# Minibinder design against a bacterial Cys-tRNA(Pro)/Cys-tRNA(Cys) deacylase

Sequence of the target, Cys-tRNA(Pro)/Cys-tRNA(Cys) deacylase: MSNKTAKTNAVRILDTNNISYELREYEVDEEHIDALHVANSLSVNPEGIYKTLVLKGNVEPFLVAVIPANTHLDMKKFAKVSGNKNCEMLPLKDLLNVTGYIRGGCSPIGMKKQFPTYIEELAILQDQICISAGKRGLQIILNPEDLKNLIEAKFEDITQFDS

Sequence of the starting minibinder: DDDDDDDDADYEAEFEASLSPEDRERLFFVRFQVMQFLRQLGLSLEERVKYFREVWTKHIERDFREDFFDENGEFYLEKFERKLLELIERSR

All structures and binding outcomes described here were computational predictions, and none was measured.

## Helix 2 and its flanking helices

The binder edits F28T/F32Y/M35H were predicted to diminish binding relative to the starting design, which served as the first template. In the template, these helix 2 residues formed a nonpolar face. F28 lay against target E47, P68, T71, L122 and F161, F32 against L122 and F161, and M35 against L122 and L125. The variant could not be placed reliably on the target. Making this face more polar probably weakened its packing, although no single edit could be blamed.

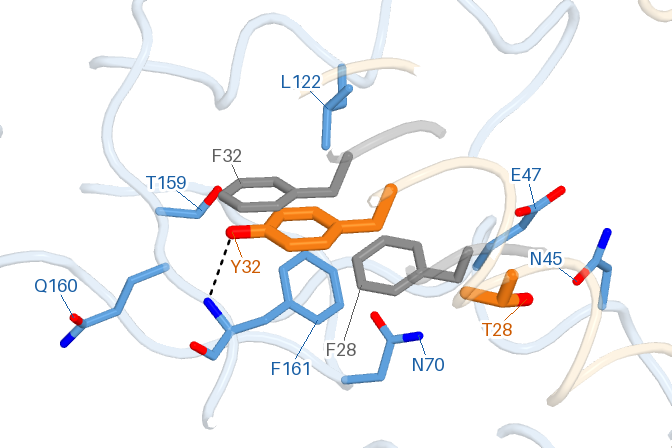
Binder edits F28T and F32Y near target E47, L122 and F161, with old side chains in gray, new ones in orange and target residues in blue. These views use one predicted model apiece and draw its polar contacts as dashes; the discussion ignores those that don't recur across predictions.

E16R/F29Y/R53V also ranked worse than the template. Binder E16, in helix 1, had hydrogen-bonded to target N45, F29 had rested on target F161, and R53, in helix 3, had hydrogen-bonded to the backbone of target I124. Valine has no side-chain donor for that backbone bond, and arginine reversed the charge at position 16. Either might have mattered, but the docking was too uncertain to show new contacts.

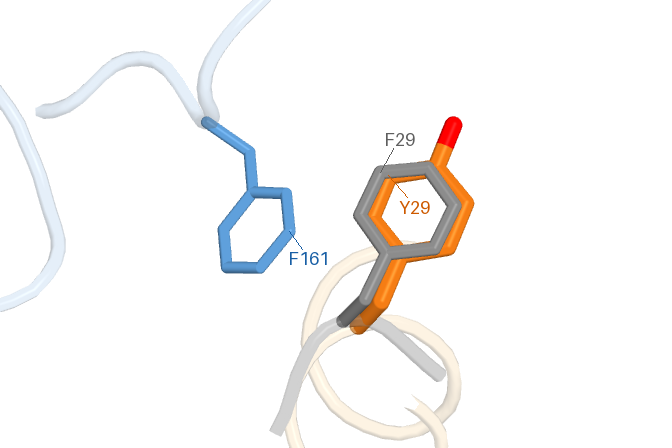
Binder edit F29Y beside target F161.

The E25D/F32R/V49L design underperformed in silico, again without a dependable binding mode. Binder E25 had made no stable contact, while V49, in helix 3, had touched target L125. Both edits were conservative, whereas F32R put a charge where a phenyl ring had met target L122 and F161, making it the likeliest cause.

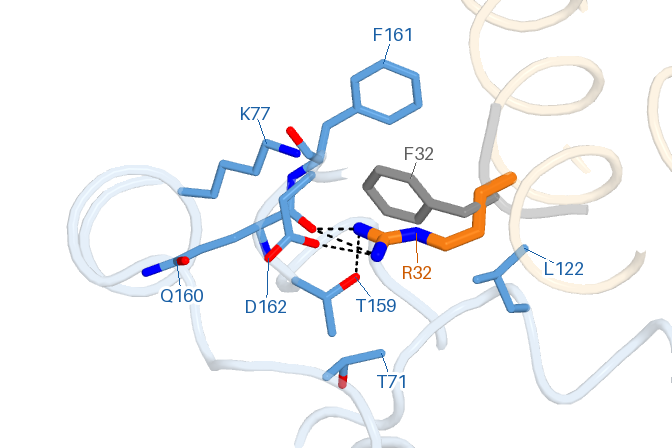
Binder edit F32R among target K77, L122, T159 and F161.

E16D/M35L was predicted to bind worse, and its position on the target was unresolved. The shorter aspartate might not have reached target N45 as E16 had, and a branched leucine might have fitted target L122 and L125 less well than the flexible methionine. Preserving the chemical class of both side chains was not enough.

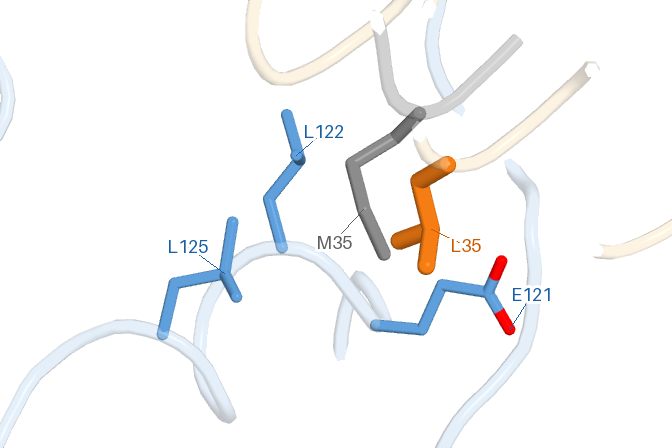
Binder edit M35L next to target E121, L122 and L125.

With F28Y/F32N, the design ranked worse and yielded no trustworthy complex. Tyrosine added a hydroxyl to a ring that had been in contact with target P68, L122 and F161. Asparagine replaced the neighbouring ring with a small amide, which plausibly left L122 and F161 less well covered.

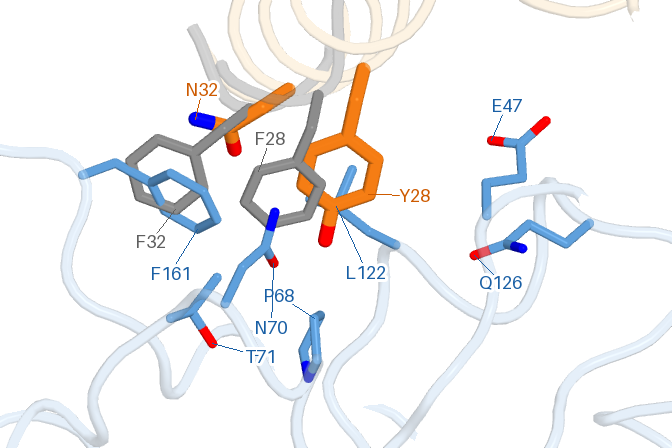
Binder edits F28Y and F32N with target E47, P68, L122 and F161.

F28L/F32K/R39P likewise underperformed in silico and lacked a well-defined placement. It removed both rings that had shared target L122 and F161, along with the salt bridges from binder R39 to target E121 and D157. Proline, which has no backbone amide hydrogen, could also have distorted helix 2.

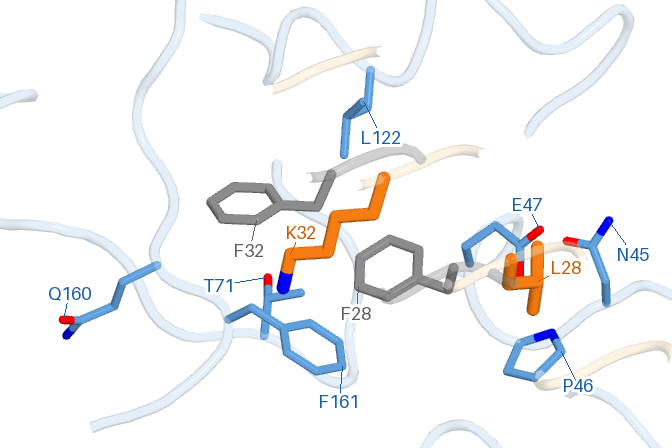
Binder edits F28L and F32K near target E47, L122 and F161, with the variant superposed on the template's pose.

E16L/M35W left predicted binding essentially unchanged, so the starting design remained the template. Binder W35 kept methionine's contacts with target L122 and L125, and it both packed against and hydrogen-bonded to target E121. Meanwhile, L16 only grazed target N45, the former hydrogen bond was gone, and binder R24 no longer touched N45. Binder E12 also ceased to lie near the similarly charged target D127. Gains and losses may have cancelled, but position 35 evidently had room for a large ring.

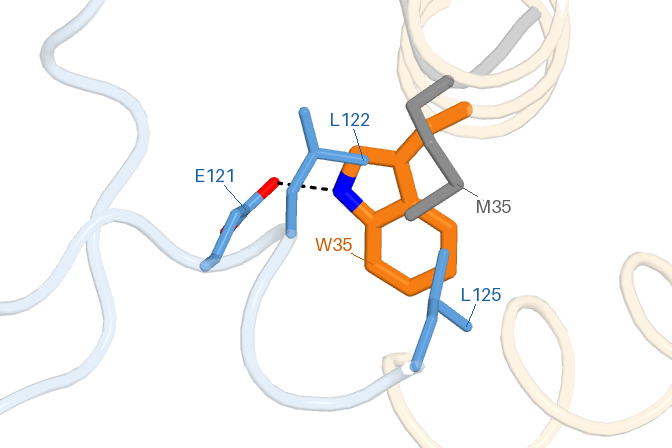
Binder edit M35W against target E121, L122 and L125.

## The margins of the nonpolar face and helix 4

F29Y/F80L was predicted to boost binding substantially and became the template. Binder Y29 rested on target F161 as phenylalanine had, and position 80, in helix 4, had no consistent target contact before or after. The unfavourable approach of binder E12 to target D127 disappeared, but that had also happened with E16L/M35W without a net gain. The contacts therefore did not explain the size of the improvement. F29Y had also appeared in a design that ranked worse, so its effect could not be separated from that of its companions.

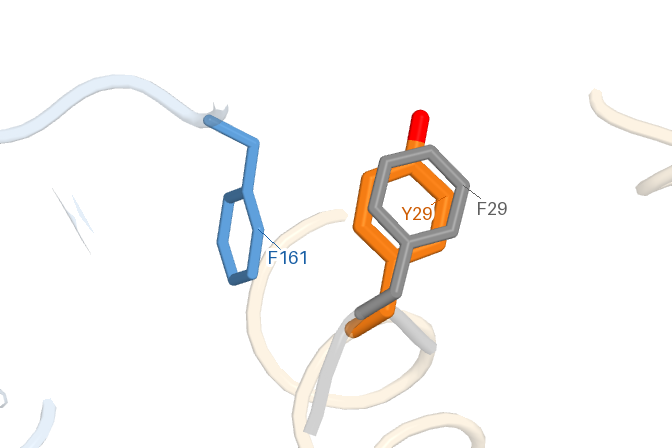
Binder edit F29Y and its target neighbour F161.

E25Q/R31K/L77K outperformed this template in silico and replaced it. Binder Q25 formed a hydrogen bond to target N70, where glutamate had had no lasting partner. K31, like the arginine before it, only brushed target L122, and binder position 77, in helix 4, stayed off the interface. The new hydrogen bond was a plausible source of the gain, which came even though binder E16 now lay close to another acid, target E47.

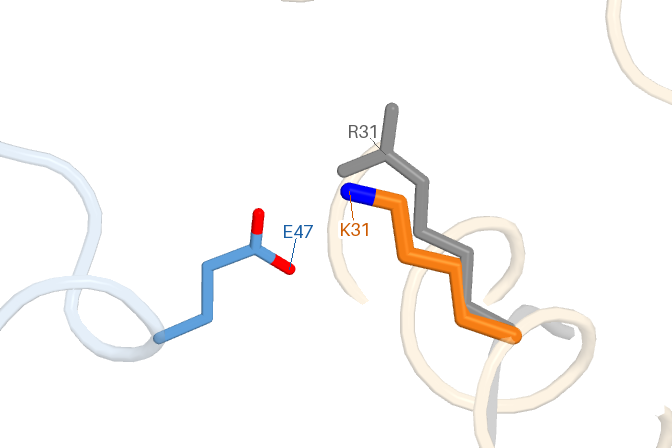
Binder edit R31K near target E47.

The design carrying Y29L/F52Y/R53Q was predicted to bind far worse. Binder L29 still touched target F161, and Y52, in helix 3, still lay against target L125. Q53, however, lost the hydrogen bond that arginine had made to the backbone of target I124. This was the clearest change in contacts, and it echoed the earlier design containing R53V. Losing the ring at position 29 or adding a hydroxyl beside L125 could also have contributed.

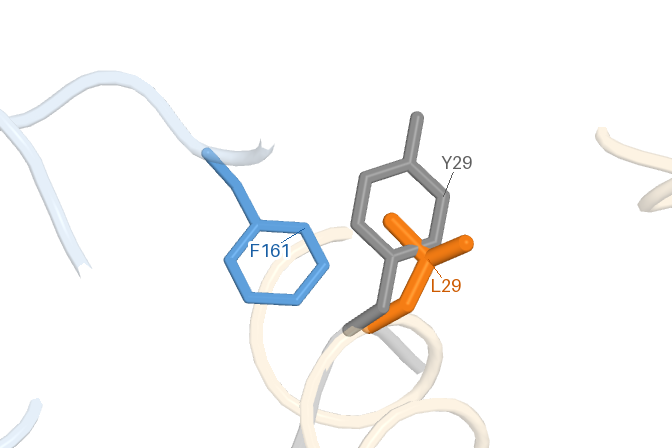
Binder edit Y29L alongside target F161.

## The acidic patch and the centre of helix 2

R39K/F69Y ranked about level with the template and was not carried forward. Arginine had formed salt bridges to both target E121 and D157, whereas lysine kept only the one to D157. Binder position 69, in a loop, made no persistent contact with either side chain. A positive charge at position 39 thus seemed sufficient here, perhaps because binder R48 offered E121 another partner.

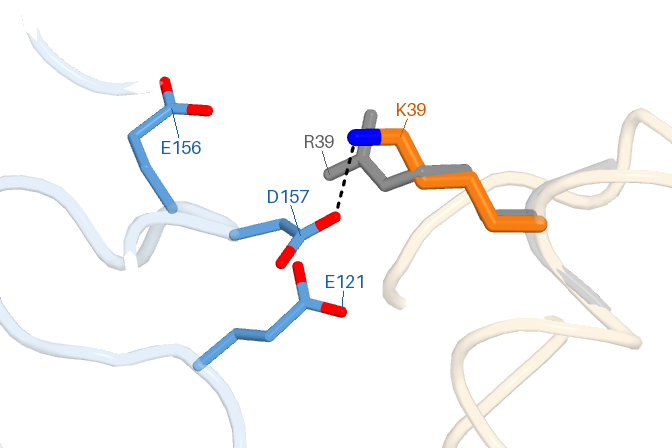
Binder edit R39K with target E121, E156 and D157.

K31W/L85A was predicted to bind better and was adopted as the template. Where binder K31 had scarcely reached target L122, W31 packed against target L125, extending the nonpolar face of helix 2. Position 85, in helix 4, remained out of contact. Binder E16 no longer sat close to target E47, while binder F28 gave up its contacts with target N70 and T71. Covering more of L125 with a large ring was the most direct explanation, though the two edits were not tested apart.

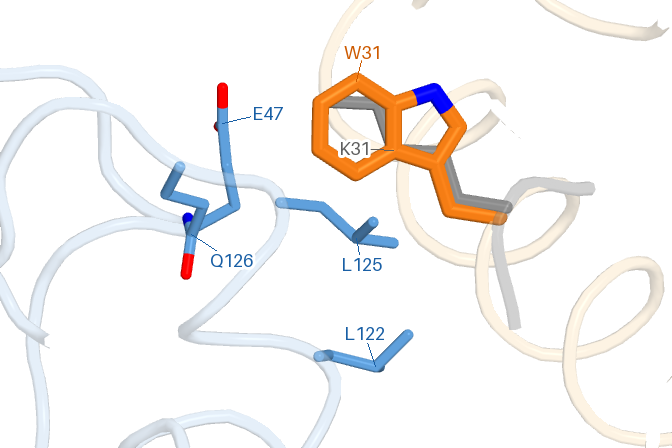
Binder edit K31W among target E47, L122, L125 and Q126.

A13R/F32H was predicted to diminish binding sharply. Binder position 13, in helix 1, had no regular contact as either alanine or arginine. H32 kept target F161 but lost L122, which phenylalanine had also covered. Further along the interface, binder R39 lost its salt bridge to target D157 and binder L45 left target E121, while W31 gained a contact with target Q126. The smaller, more polar ring may have loosened the fit, but its share of the decline was uncertain.

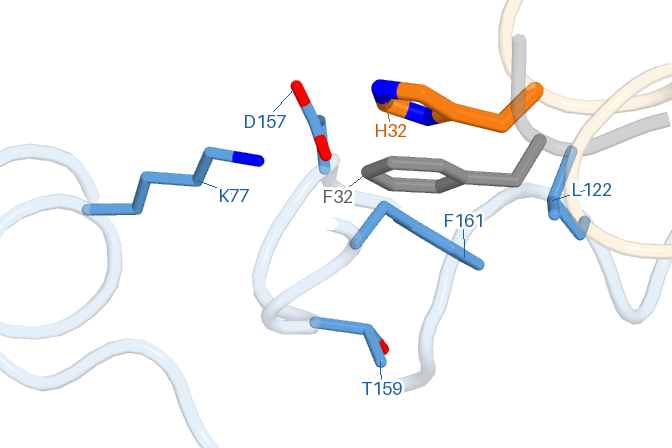
Binder edit F32H near target K77, L122, D157 and F161.

F28Q/F32R/V49A also ranked far worse than the template. Binder Q28 retained target E47 and hydrogen-bonded to N70, but lost P68, L122, Q126 and F161. R32 still lay against target L122 and F161 and formed hydrogen bonds to T159 and the Q160 backbone, yet it brought a positive charge close to target K77. Binder A49 kept the contact with target I124 that valine made in this template. Elsewhere, binder M35 lost target L122 and binder Q36 lost its hydrogen bond to target D157. The new polar bonds apparently could not offset reduced packing and charge repulsion.

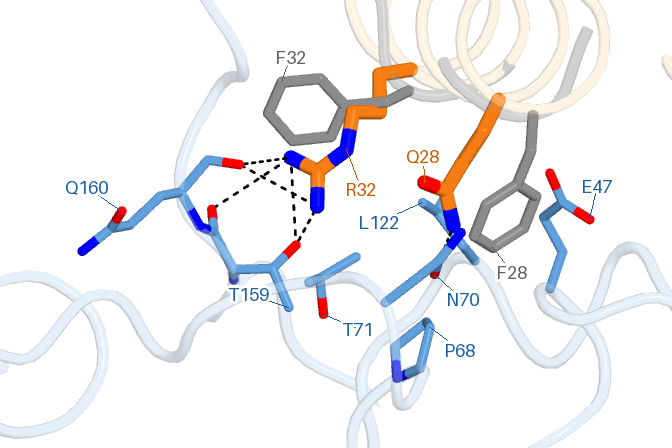
Binder edits F32R and F28Q with target E47, P68, N70, L122, T159 and Q160.

F28V/F32H/F69Y performed much like the template in silico and was not retained. Binder V28 kept only target E47 and F161, H32 kept only F161, and Y69 grazed target S163. As with A13R/F32H, the binder lost the R39 salt bridge to target D157 and the L45 contact with target E121. This time, however, binder R24 gained a hydrogen bond to target N45, packing against P46 and a salt bridge to E47, which may have compensated. The comparison showed that H32 and those shared losses did not inevitably lower the ranking.

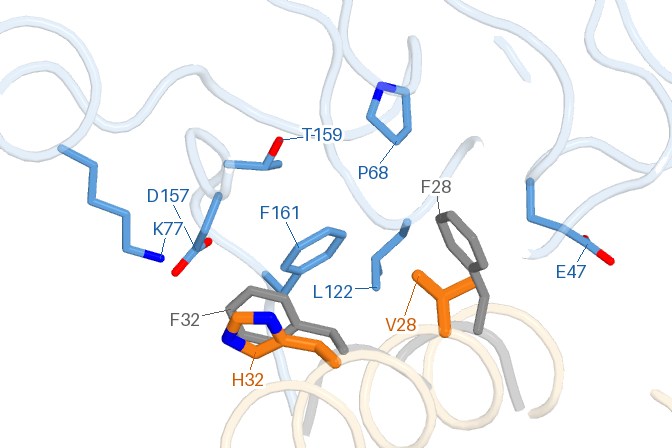
Binder edits F28V and F32H among target E47, P68, L122 and F161.

## The interface as a whole

The best design was the template established by K31W/L85A. It differed from the start by E25Q/F29Y/R31W/L77K/F80L/L85A, was predicted to bind far better, and had a confidently modelled interface.

Final sequence: DDDDDDDDADYEAEFEASLSPEDRQRLFYVWFQVMQFLRQLGLSLEERVKYFREVWTKHIERDFREDFFDENGEFYKEKLERKLAELIERSR

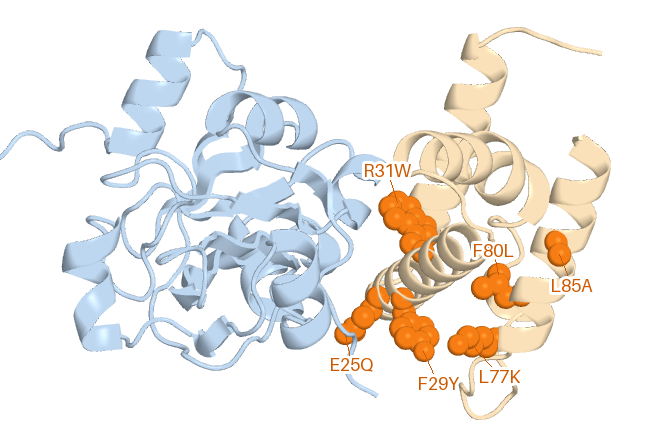
The final complex, with the target in pale blue, the binder in pale orange and side chains that differ from the start as orange spheres.

The predictions favored a broad nonpolar face over target L122, L125 and F161. Binder helix 2 supplied most of it, with phenylalanine at 28 and 32, tyrosine at 29, tryptophan at 31 and methionine at 35, where tryptophan was also tolerated. In helix 3, F52 added cover for target L125 and V49 met I124. Around this face, the predictions favored positive residues at binder 39 and 48 opposite target E121 and D157, and an arginine at 53 able to reach the I124 backbone. Binder Q36 added a hydrogen bond to D157.

They argued against a positive charge at binder 32, near target K77, and against removing R53. Smaller or more polar residues at 28 and 32 never improved a design, and they were tolerated only when new contacts formed elsewhere. Every improvement also included a helix 4 edit away from the target, so the binder's own fold may have mattered as well. Because edits always came in groups, these preferences remained inferences about each position.